The surface the binder covers on this DUF6881 domain-containing protein from Burkholderiaceae is a largely hydrophobic patch, built from strands, a helix and neighbouring loops, with acidic side chains and accessible backbone around it.

Target sequence: MIYVCVRWIHAIPSEPVFIYSEIDPDNFELRKVEVCADGRMGLSDGANSDGETMLSTEPLPSLQEIATDPQFVPVEITQEEFEMMWPAALLMRRA

Starting nanobody (VHH) sequence: QVQLQESGGGLVQPGGSLRLSCAASGFTFSDYDMSWVRQAPGEGREWVSYISSDGSTTYYADSVKGRFTIARDNVKNTLYLLMDSLKSDDTAVYYCARHAGSSPIARIFNLFDVWGQGTQVTVSS

Modelled complex:
């Protein structure tokens, strides 16, 4: 399992600025948390969703590949850091 | 201002066909990959189809493959979805969406920076 946080640099208030992903050994996204600048959150695990957050349907690229696009700033995070976000997202879902 | 406006939705019988259109304005349409995304009542968003900026590459969700065709006209700045053999499961609001940036990264992450208002497609007998 790999856990990543991607900062998405943009000026769109309704879209997330941080994307947290749990990634399996085959590079598929298992869980995702999206965080907006105002603190609203979205989540998906395929079965449990806020209605707007969508998992990737194909293998995620490496952090090095993600970083080639200047609007994205990826960092590897710990499982503990991801698990702190998941319960918060369940409570703070986007309306 | 950057805008996407969908049209062409409506009520159709099972087995019928519809053509959805999406008019793009306020940006260089030919620089952007585009997708159709749908949302049925009480369900999450479901990605439907993708087309690359020059139209050379398309992908389809398994649920629509062989029945739906995505196309674009970069002269008219218009995205299309041709829907054939419609089923009740295709009932949803259909959104035109612009992928964030011109790279495959935004596509793979399902990140869209512009959304249309949606057009309702209802398939009922």
């Amino acid at each position: 399992m790999i856990y990543v946080c991607v900062r998405w640099i943009h000026a769109i208030p309704s879209e997330p600025v941080f994307i947290y992903s749990e990634i399996d050994p085959d590079n598929f996204e298992l869980r995702k948390v999206e965080v907006c600048a105002d603190g609203r959150m979205g989540l998906s695990d395929g079965a449990n969703s806020d209605g707007e957050t969508m998992l990737s349907t194909e293998p995620l690229p490496s952090l090095q590949e993600i970083a080639t696009d200047p609007q994205f700033v990826p960092v590897e995070i710990t499982q503990e850091e991801f698990e702190m976000m998941w319960p918060a997202a369940l409570l703070m879902r986007r309306a | 201002q950057v805008q996407l406006q969908e049209s062409g939705g409506g009520l159709v019988q099972p087995g019928g066909s519809l053509r959805l259109s999406c008019a793009a304005s306020g940006f260089t349409f030919s620089d952007y990959d585009m997708s159709w995304v749908r949302q049925a009542p009480g369900e999450g968003r479901e990605w439907v189809s993708y087309i690359s900026s020059d139209g050379s590459t398309t992908y389809y969700a398994d649920s629509v493959k062989g029945r739906f065709t995505i196309a674009r006209d970069n002269v008219k700045n218009t995205l299309y979805l041709l829907m054939d053999s419609l089923k009740s499961d295709d009932t949803a609001v259909y959104y035109c969406a612009r992928h964030a940036g011109s790279s495959p990264i935004a596509r793979i992450f399902n990140l869209f920076d512009v959304w249309g208002q949606g057009t309702q497609v209802t398939v009922s007998s």

The structures, and whether each edit raises or lowers binding, are computed predictions that no measurement has confirmed. Numbering is sequential along each chain, with no antibody scheme.

The nanobody makes most of its contacts through CDR3, whose residues from 100 to 113 lie across target Trp8, Ile19, Met54, Leu60, Pro61, Ile66 and Phe72. Binder Arg107 forms a salt bridge with target Glu58. From the framework, Val37 and Arg45 meet target Met54, while Gln39 and Arg45 hydrogen-bond to the backbone of target Gly51. This design is the initial baseline.

The first variant is Leu111Phe, at a leucine that sits against target Trp8, Ile19 and Phe72. It is predicted to weaken binding. No reliable placement of the binder emerges, but the rigid ring may be too bulky for this hydrophobic site.

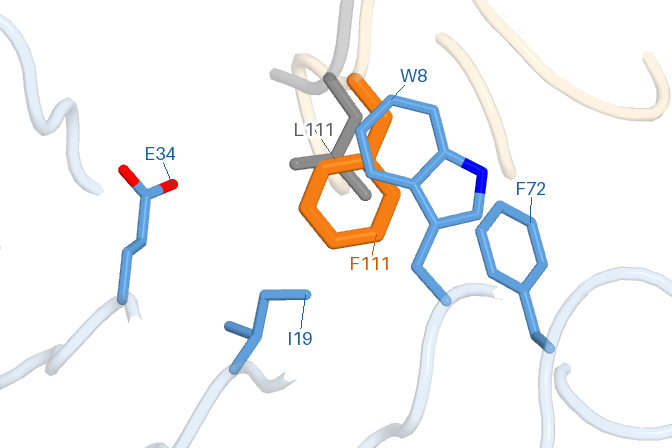
Leu111Phe, with the old side chain gray, the new one orange, and target Trp8, Ile19, Glu34 and Phe72 blue. Dashes in these pictures mark polar contacts in a single prediction; the description keeps to bonds found in a majority of the models.

Asn110Gly removes a side chain that touches target Met54 and hydrogen-bonds to the backbone of target Leu55. The edit is predicted to diminish binding, and the modelled complex is uncertain. Glycine probably gives up useful packing and loosens the loop.

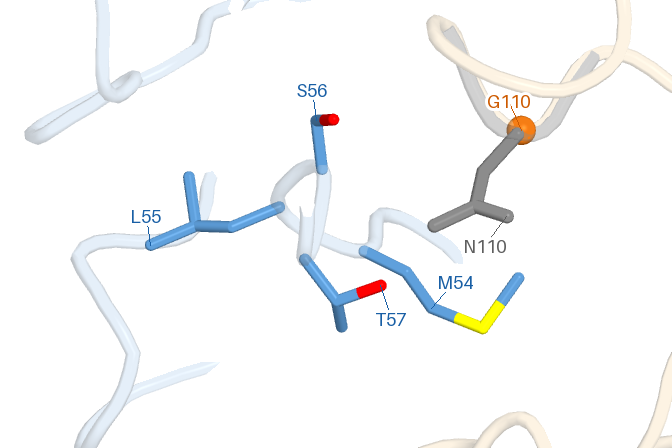
Asn110Gly beside target Met54, Leu55, Ser56 and Thr57.

Ser103Thr, at a serine hydrogen-bonded to target Asp69, is combined with Leu111Phe in the hydrophobic site around target Trp8. The pair is predicted to be harmful and yields no dependable structure. Because Leu111Phe is unfavorable alone, this says little about threonine.

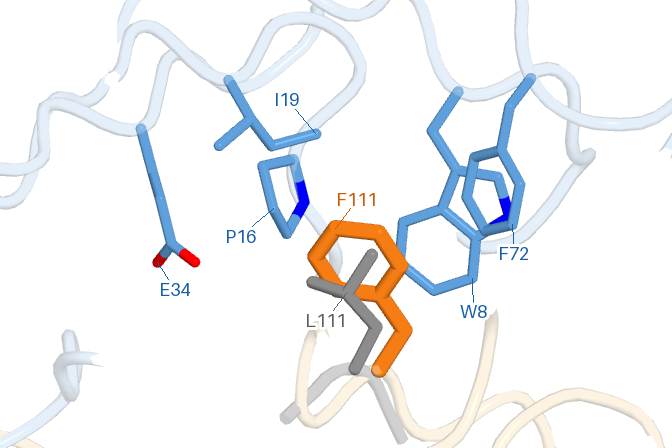
Leu111Phe among target Trp8, Pro16, Ile19, Glu34 and Phe72.

Ile108Leu alters a residue that rests on target Glu58, Leu60 and Pro61, its backbone hydrogen-bonded to target Ser56. Binding is predicted to weaken, so the starting design remains the baseline. The new contacts are uncertain, but since the two side chains are isomers, shape seems to matter here beyond hydrophobicity.

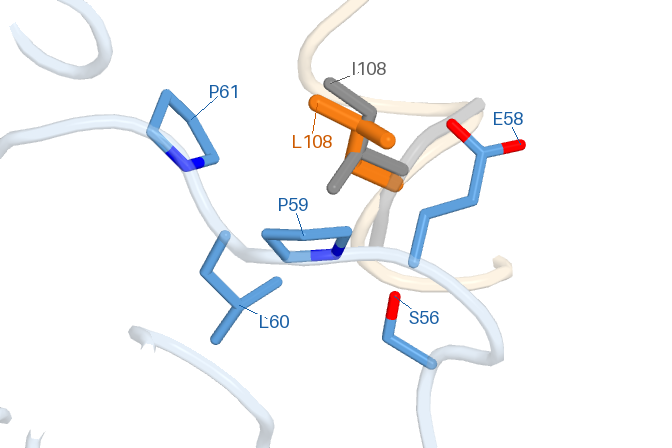
Ile108Leu with target Ser56, Glu58, Pro59, Leu60 and Pro61.

Ala100Pro replaces an alanine that touches target Trp8 and makes a backbone hydrogen bond to target Gln71. This is predicted to boost binding greatly, and it becomes the baseline. Proline keeps those interactions and now also lies against Gln71. Its ring restricts the backbone, so it may hold CDR3 in a suitable shape while adding contact surface.

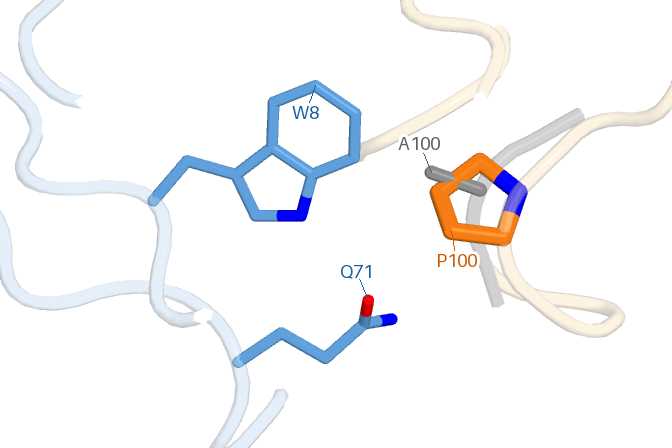
Ala100Pro next to target Trp8 and Gln71.

Asp113Ile changes an aspartate that, in this baseline, contacts target Trp8 and Ile12. It is predicted to be very harmful. Isoleucine reaches the same residues, but hydrogen bonds disappear elsewhere, between binder Pro100 and target Gln71 and between framework Trp115 and target Glu15. The aspartate may support the surrounding geometry in a way a hydrophobic replacement cannot.

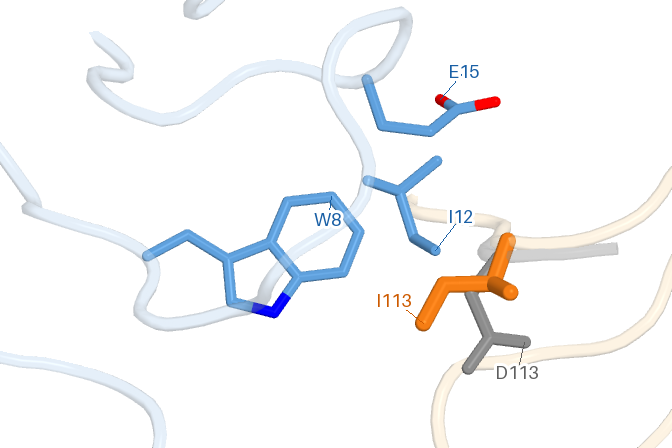
Asp113Ile near target Trp8, Ile12 and Glu15.

Ile108His and Phe112Met together change the isoleucine lying on target Glu58, Leu60 and Pro61 and the phenylalanine against target Met54. They are predicted to diminish binding sharply, and the binder cannot be placed with confidence. A polar ring may suit the leucine and proline surface poorly, though either edit could be responsible.

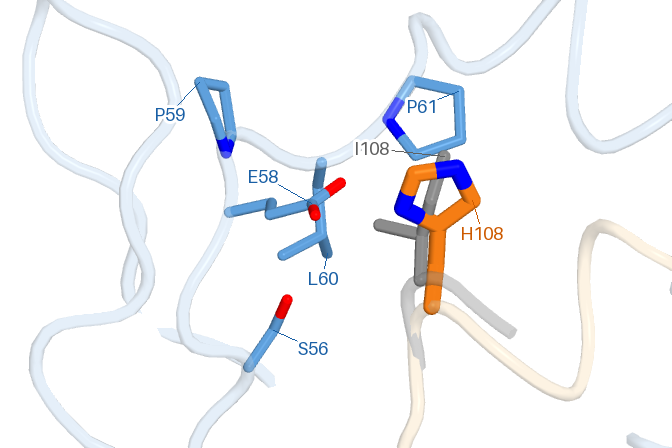
Ile108His alongside target Ser56, Glu58, Leu60 and Pro61.

Ile105Ala and Phe109Leu both shrink hydrophobic side chains. Binder Ile105 touches target Pro61, Ile66 and Phe72; binder Phe109 touches target Val6, Ile19, Leu60 and Ile66, with a backbone hydrogen bond to target Lys32. The variant is predicted to strengthen binding, and both edits join Pro100 in the baseline. Ala105 retains Ile66 and Phe72, while Leu109 retains Leu60 and the bond to Lys32. Binder Ser103 gains packing against target Asp69, and binder Asp113 loses target Ile12. The reduced contacts do not explain the gain; perhaps one or both smaller residues let the loop settle with less strain.

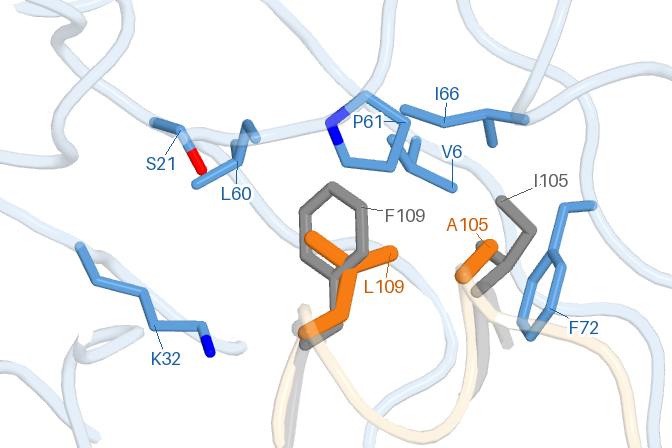
Phe109Leu and Ile105Ala with target Val6, Lys32, Leu60, Pro61, Ile66 and Phe72.

Pro100Arg and Leu111Glu introduce charges where proline meets target Trp8 and Gln71 and leucine meets target Trp8, Ile19 and Phe72. The combination is predicted to weaken binding severely. No trustworthy complex results. Burying a carboxylate and losing the proline's constraint are both plausible costs, and they cannot be separated here.

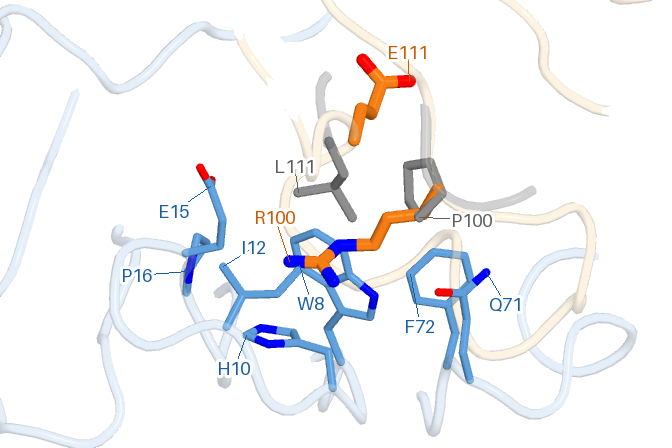
Leu111Glu and Pro100Arg laid onto the earlier pose, near target Trp8, Gln71 and Phe72.

Asn110Tyr and Phe112Leu edit two neighbours of target Met54, the asparagine also being bonded to the backbone of target Leu55. This variant is predicted to be strongly harmful, with no clear binding arrangement. Tyrosine may crowd the site, or the leucine may stand in poorly for phenylalanine.

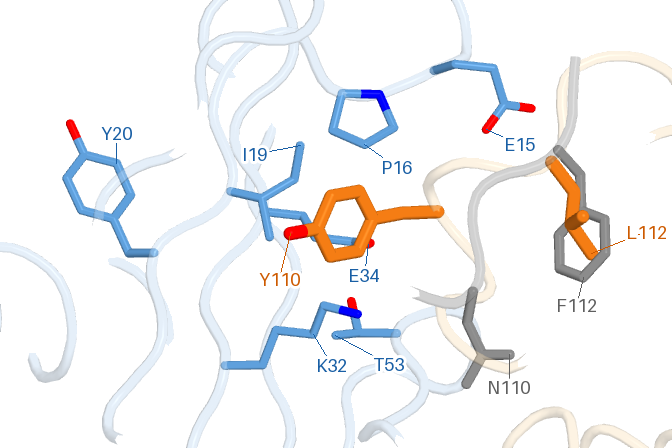
Asn110Tyr and Phe112Leu overlaid on the earlier pose, with target Glu15, Ile19, Lys32, Glu34 and Thr53.

Ala105Thr, facing target Ile66 and Phe72, is paired with Asn110Ile, beside target Met54 and Leu55. Binding is predicted to diminish greatly. Thr105 additionally reaches target Pro61, but Ile110 leaves the asparagine's partners for target Trp8 and Phe72. Framework Arg45 gains packing with target Gly51, whereas binder Ser103 loses its packing with target Asp69 and binder Trp115 its bond to target Glu15. Both new side chains branch close to the backbone, and either might distort the loop.

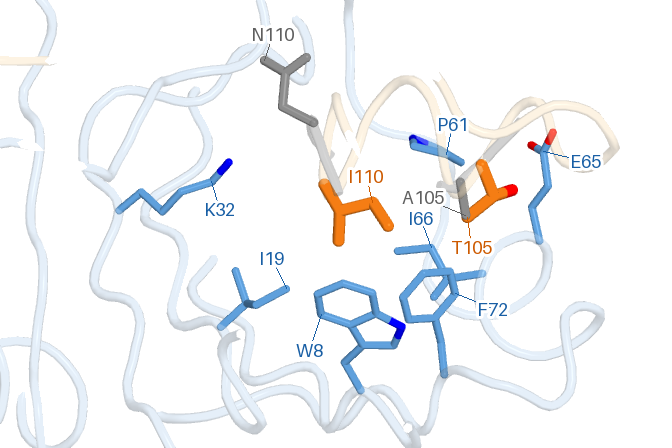
Asn110Ile and Ala105Thr among target Trp8, Ile19, Pro61, Ile66 and Phe72.

Asp113Trp puts a large aromatic group where aspartate touches target Trp8. It is predicted to weaken binding markedly. The structure is too uncertain to read, but the result fits a preference for something small and polar here.

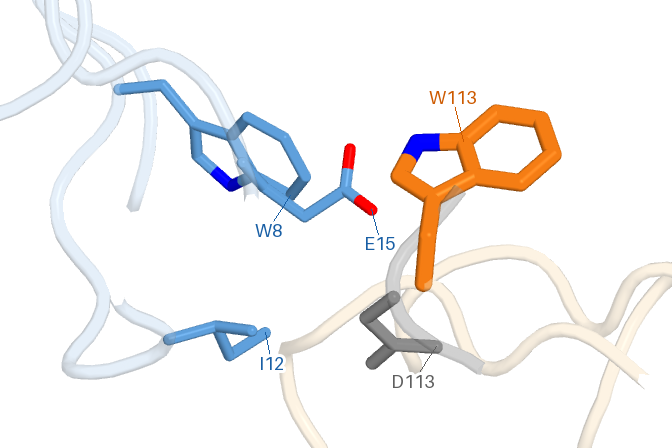
Asp113Trp superimposed on the earlier pose, beside target Trp8, Ile12 and Glu15.

Pro100His changes the contact with target Trp8 and Gln71, while Leu109Glu changes the residue that meets target Leu60 and Lys32. Together they are predicted to be very harmful, leaving the binder's position unresolved. Histidine would free the backbone and glutamate would bring charge onto a hydrophobic surface, so either could account for the loss.

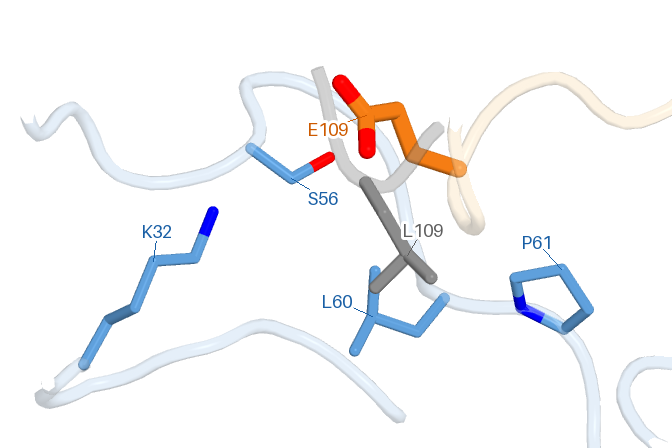
Leu109Glu with target Lys32, Ser56, Leu60 and Pro61.

Asn110Leu and Leu111Val alter adjacent residues, the first contacting target Met54 and the Leu55 backbone, the second target Trp8, Ile19 and Phe72. The pair is predicted to be helpful and is carried into the baseline. Leu110 stays against Met54 without the hydrogen bond, and Val111 keeps Trp8 and Phe72 but not Ile19. Binder Leu109 trades target Leu60 for Phe72, and binder Phe112 leaves Met54. The asparagine's bond is evidently dispensable in this setting. Leucine resembles asparagine in shape and may suit methionine better, although neither edit can be credited alone.

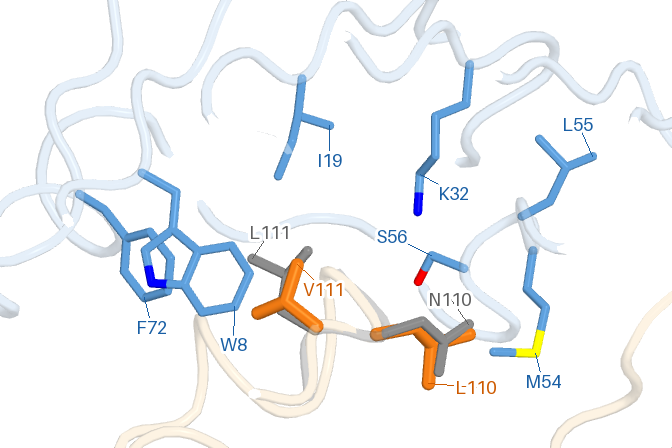
Leu111Val and Asn110Leu with target Trp8, Ile19, Met54, Leu55 and Phe72.

Val111Gly removes the side chain lying against target Trp8 and Phe72. It is predicted to diminish binding steeply, and no convincing complex forms in the model. Glycine probably leaves a gap beside the aromatic rings and makes the loop more flexible.

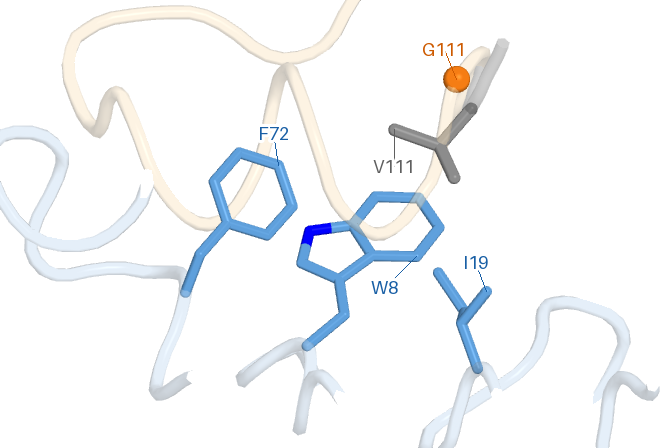
Val111Gly laid onto the earlier pose, with target Trp8, Ile19 and Phe72.

Asp113Trp is now tried on the updated baseline, where the aspartate still touches target Trp8. Again it is predicted to be highly harmful. This time the tryptophan can be placed, contacting target Trp8 and Ile12. Those contacts do not explain the loss, which suggests that aspartate contributes through its size, its charge or its influence on the loop.

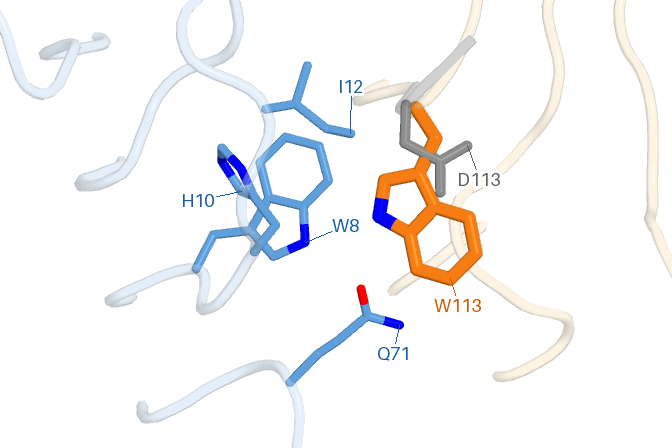
Asp113Trp near target Trp8, His10, Ile12 and Gln71.

Ser103Arg replaces the serine that touches and hydrogen-bonds to target Asp69. The edit is predicted to weaken binding greatly. Although arginine could in principle pair with aspartate, it finds no lasting partner on the target, and the binder shifts. It is probably too long for the close approach that serine allows.

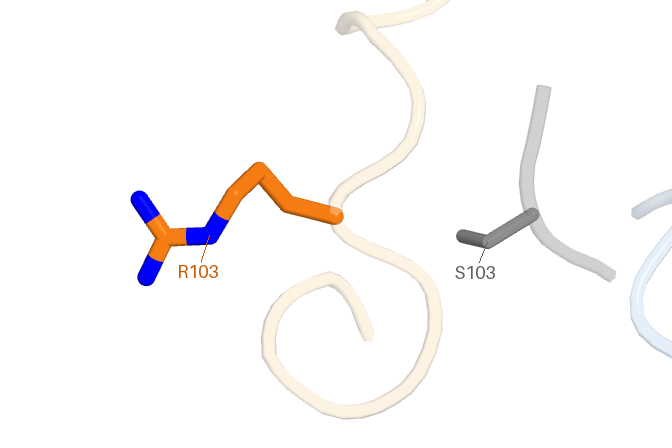
Ser103Arg with the old binder laid onto the new pose, and no target residue close enough to draw.

The best design overall carries Ala100Pro, Ile105Ala, Phe109Leu, Asn110Leu and Leu111Val. Together these are predicted to strengthen binding greatly over the start, with a confidently modelled interface.

Final sequence: QVQLQESGGGLVQPGGSLRLSCAASGFTFSDYDMSWVRQAPGEGREWVSYISSDGSTTYYADSVKGRFTIARDNVKNTLYLLMDSLKSDDTAVYYCARHPGSSPAARILLVFDVWGQGTQVTVSS

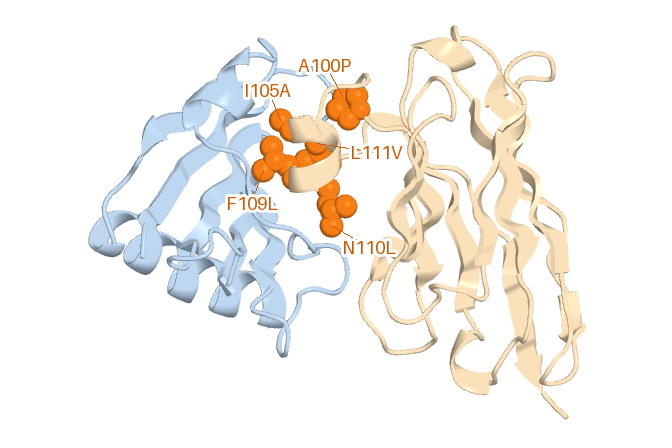
The whole final complex, with the target pale blue, the binder pale orange and the edited side chains as orange spheres.

For this target, the predictions favor a CDR3 that covers the hydrophobic patch with compact nonpolar side chains. On the binder, that means proline at 100 against target Trp8 and Gln71, a medium aliphatic residue at 111 against target Trp8 and Phe72, and isoleucine at 108 over target Leu60 and Pro61. Ala105 with Leu109, and Leu110 with Val111, are favored as pairs, with Leu110 covering target Met54.

Around that core, the predictions favor keeping binder Ser103 at target Asp69 and binder Asp113 beside target Trp8. The best model also retains backbone hydrogen bonds from binder positions 100, 108 and 109, the salt bridge from binder Arg107 to target Glu58, and framework contacts with target Glu15, Gly51 and Met54, though Arg107 and the framework are never edited. The predictions argue against glycine at binder 110 or 111, phenylalanine at 111, leucine at 108, arginine at 103 and hydrophobic replacements at 113. Glutamate at 109 or 111 also looks best avoided, though that evidence comes only from paired edits.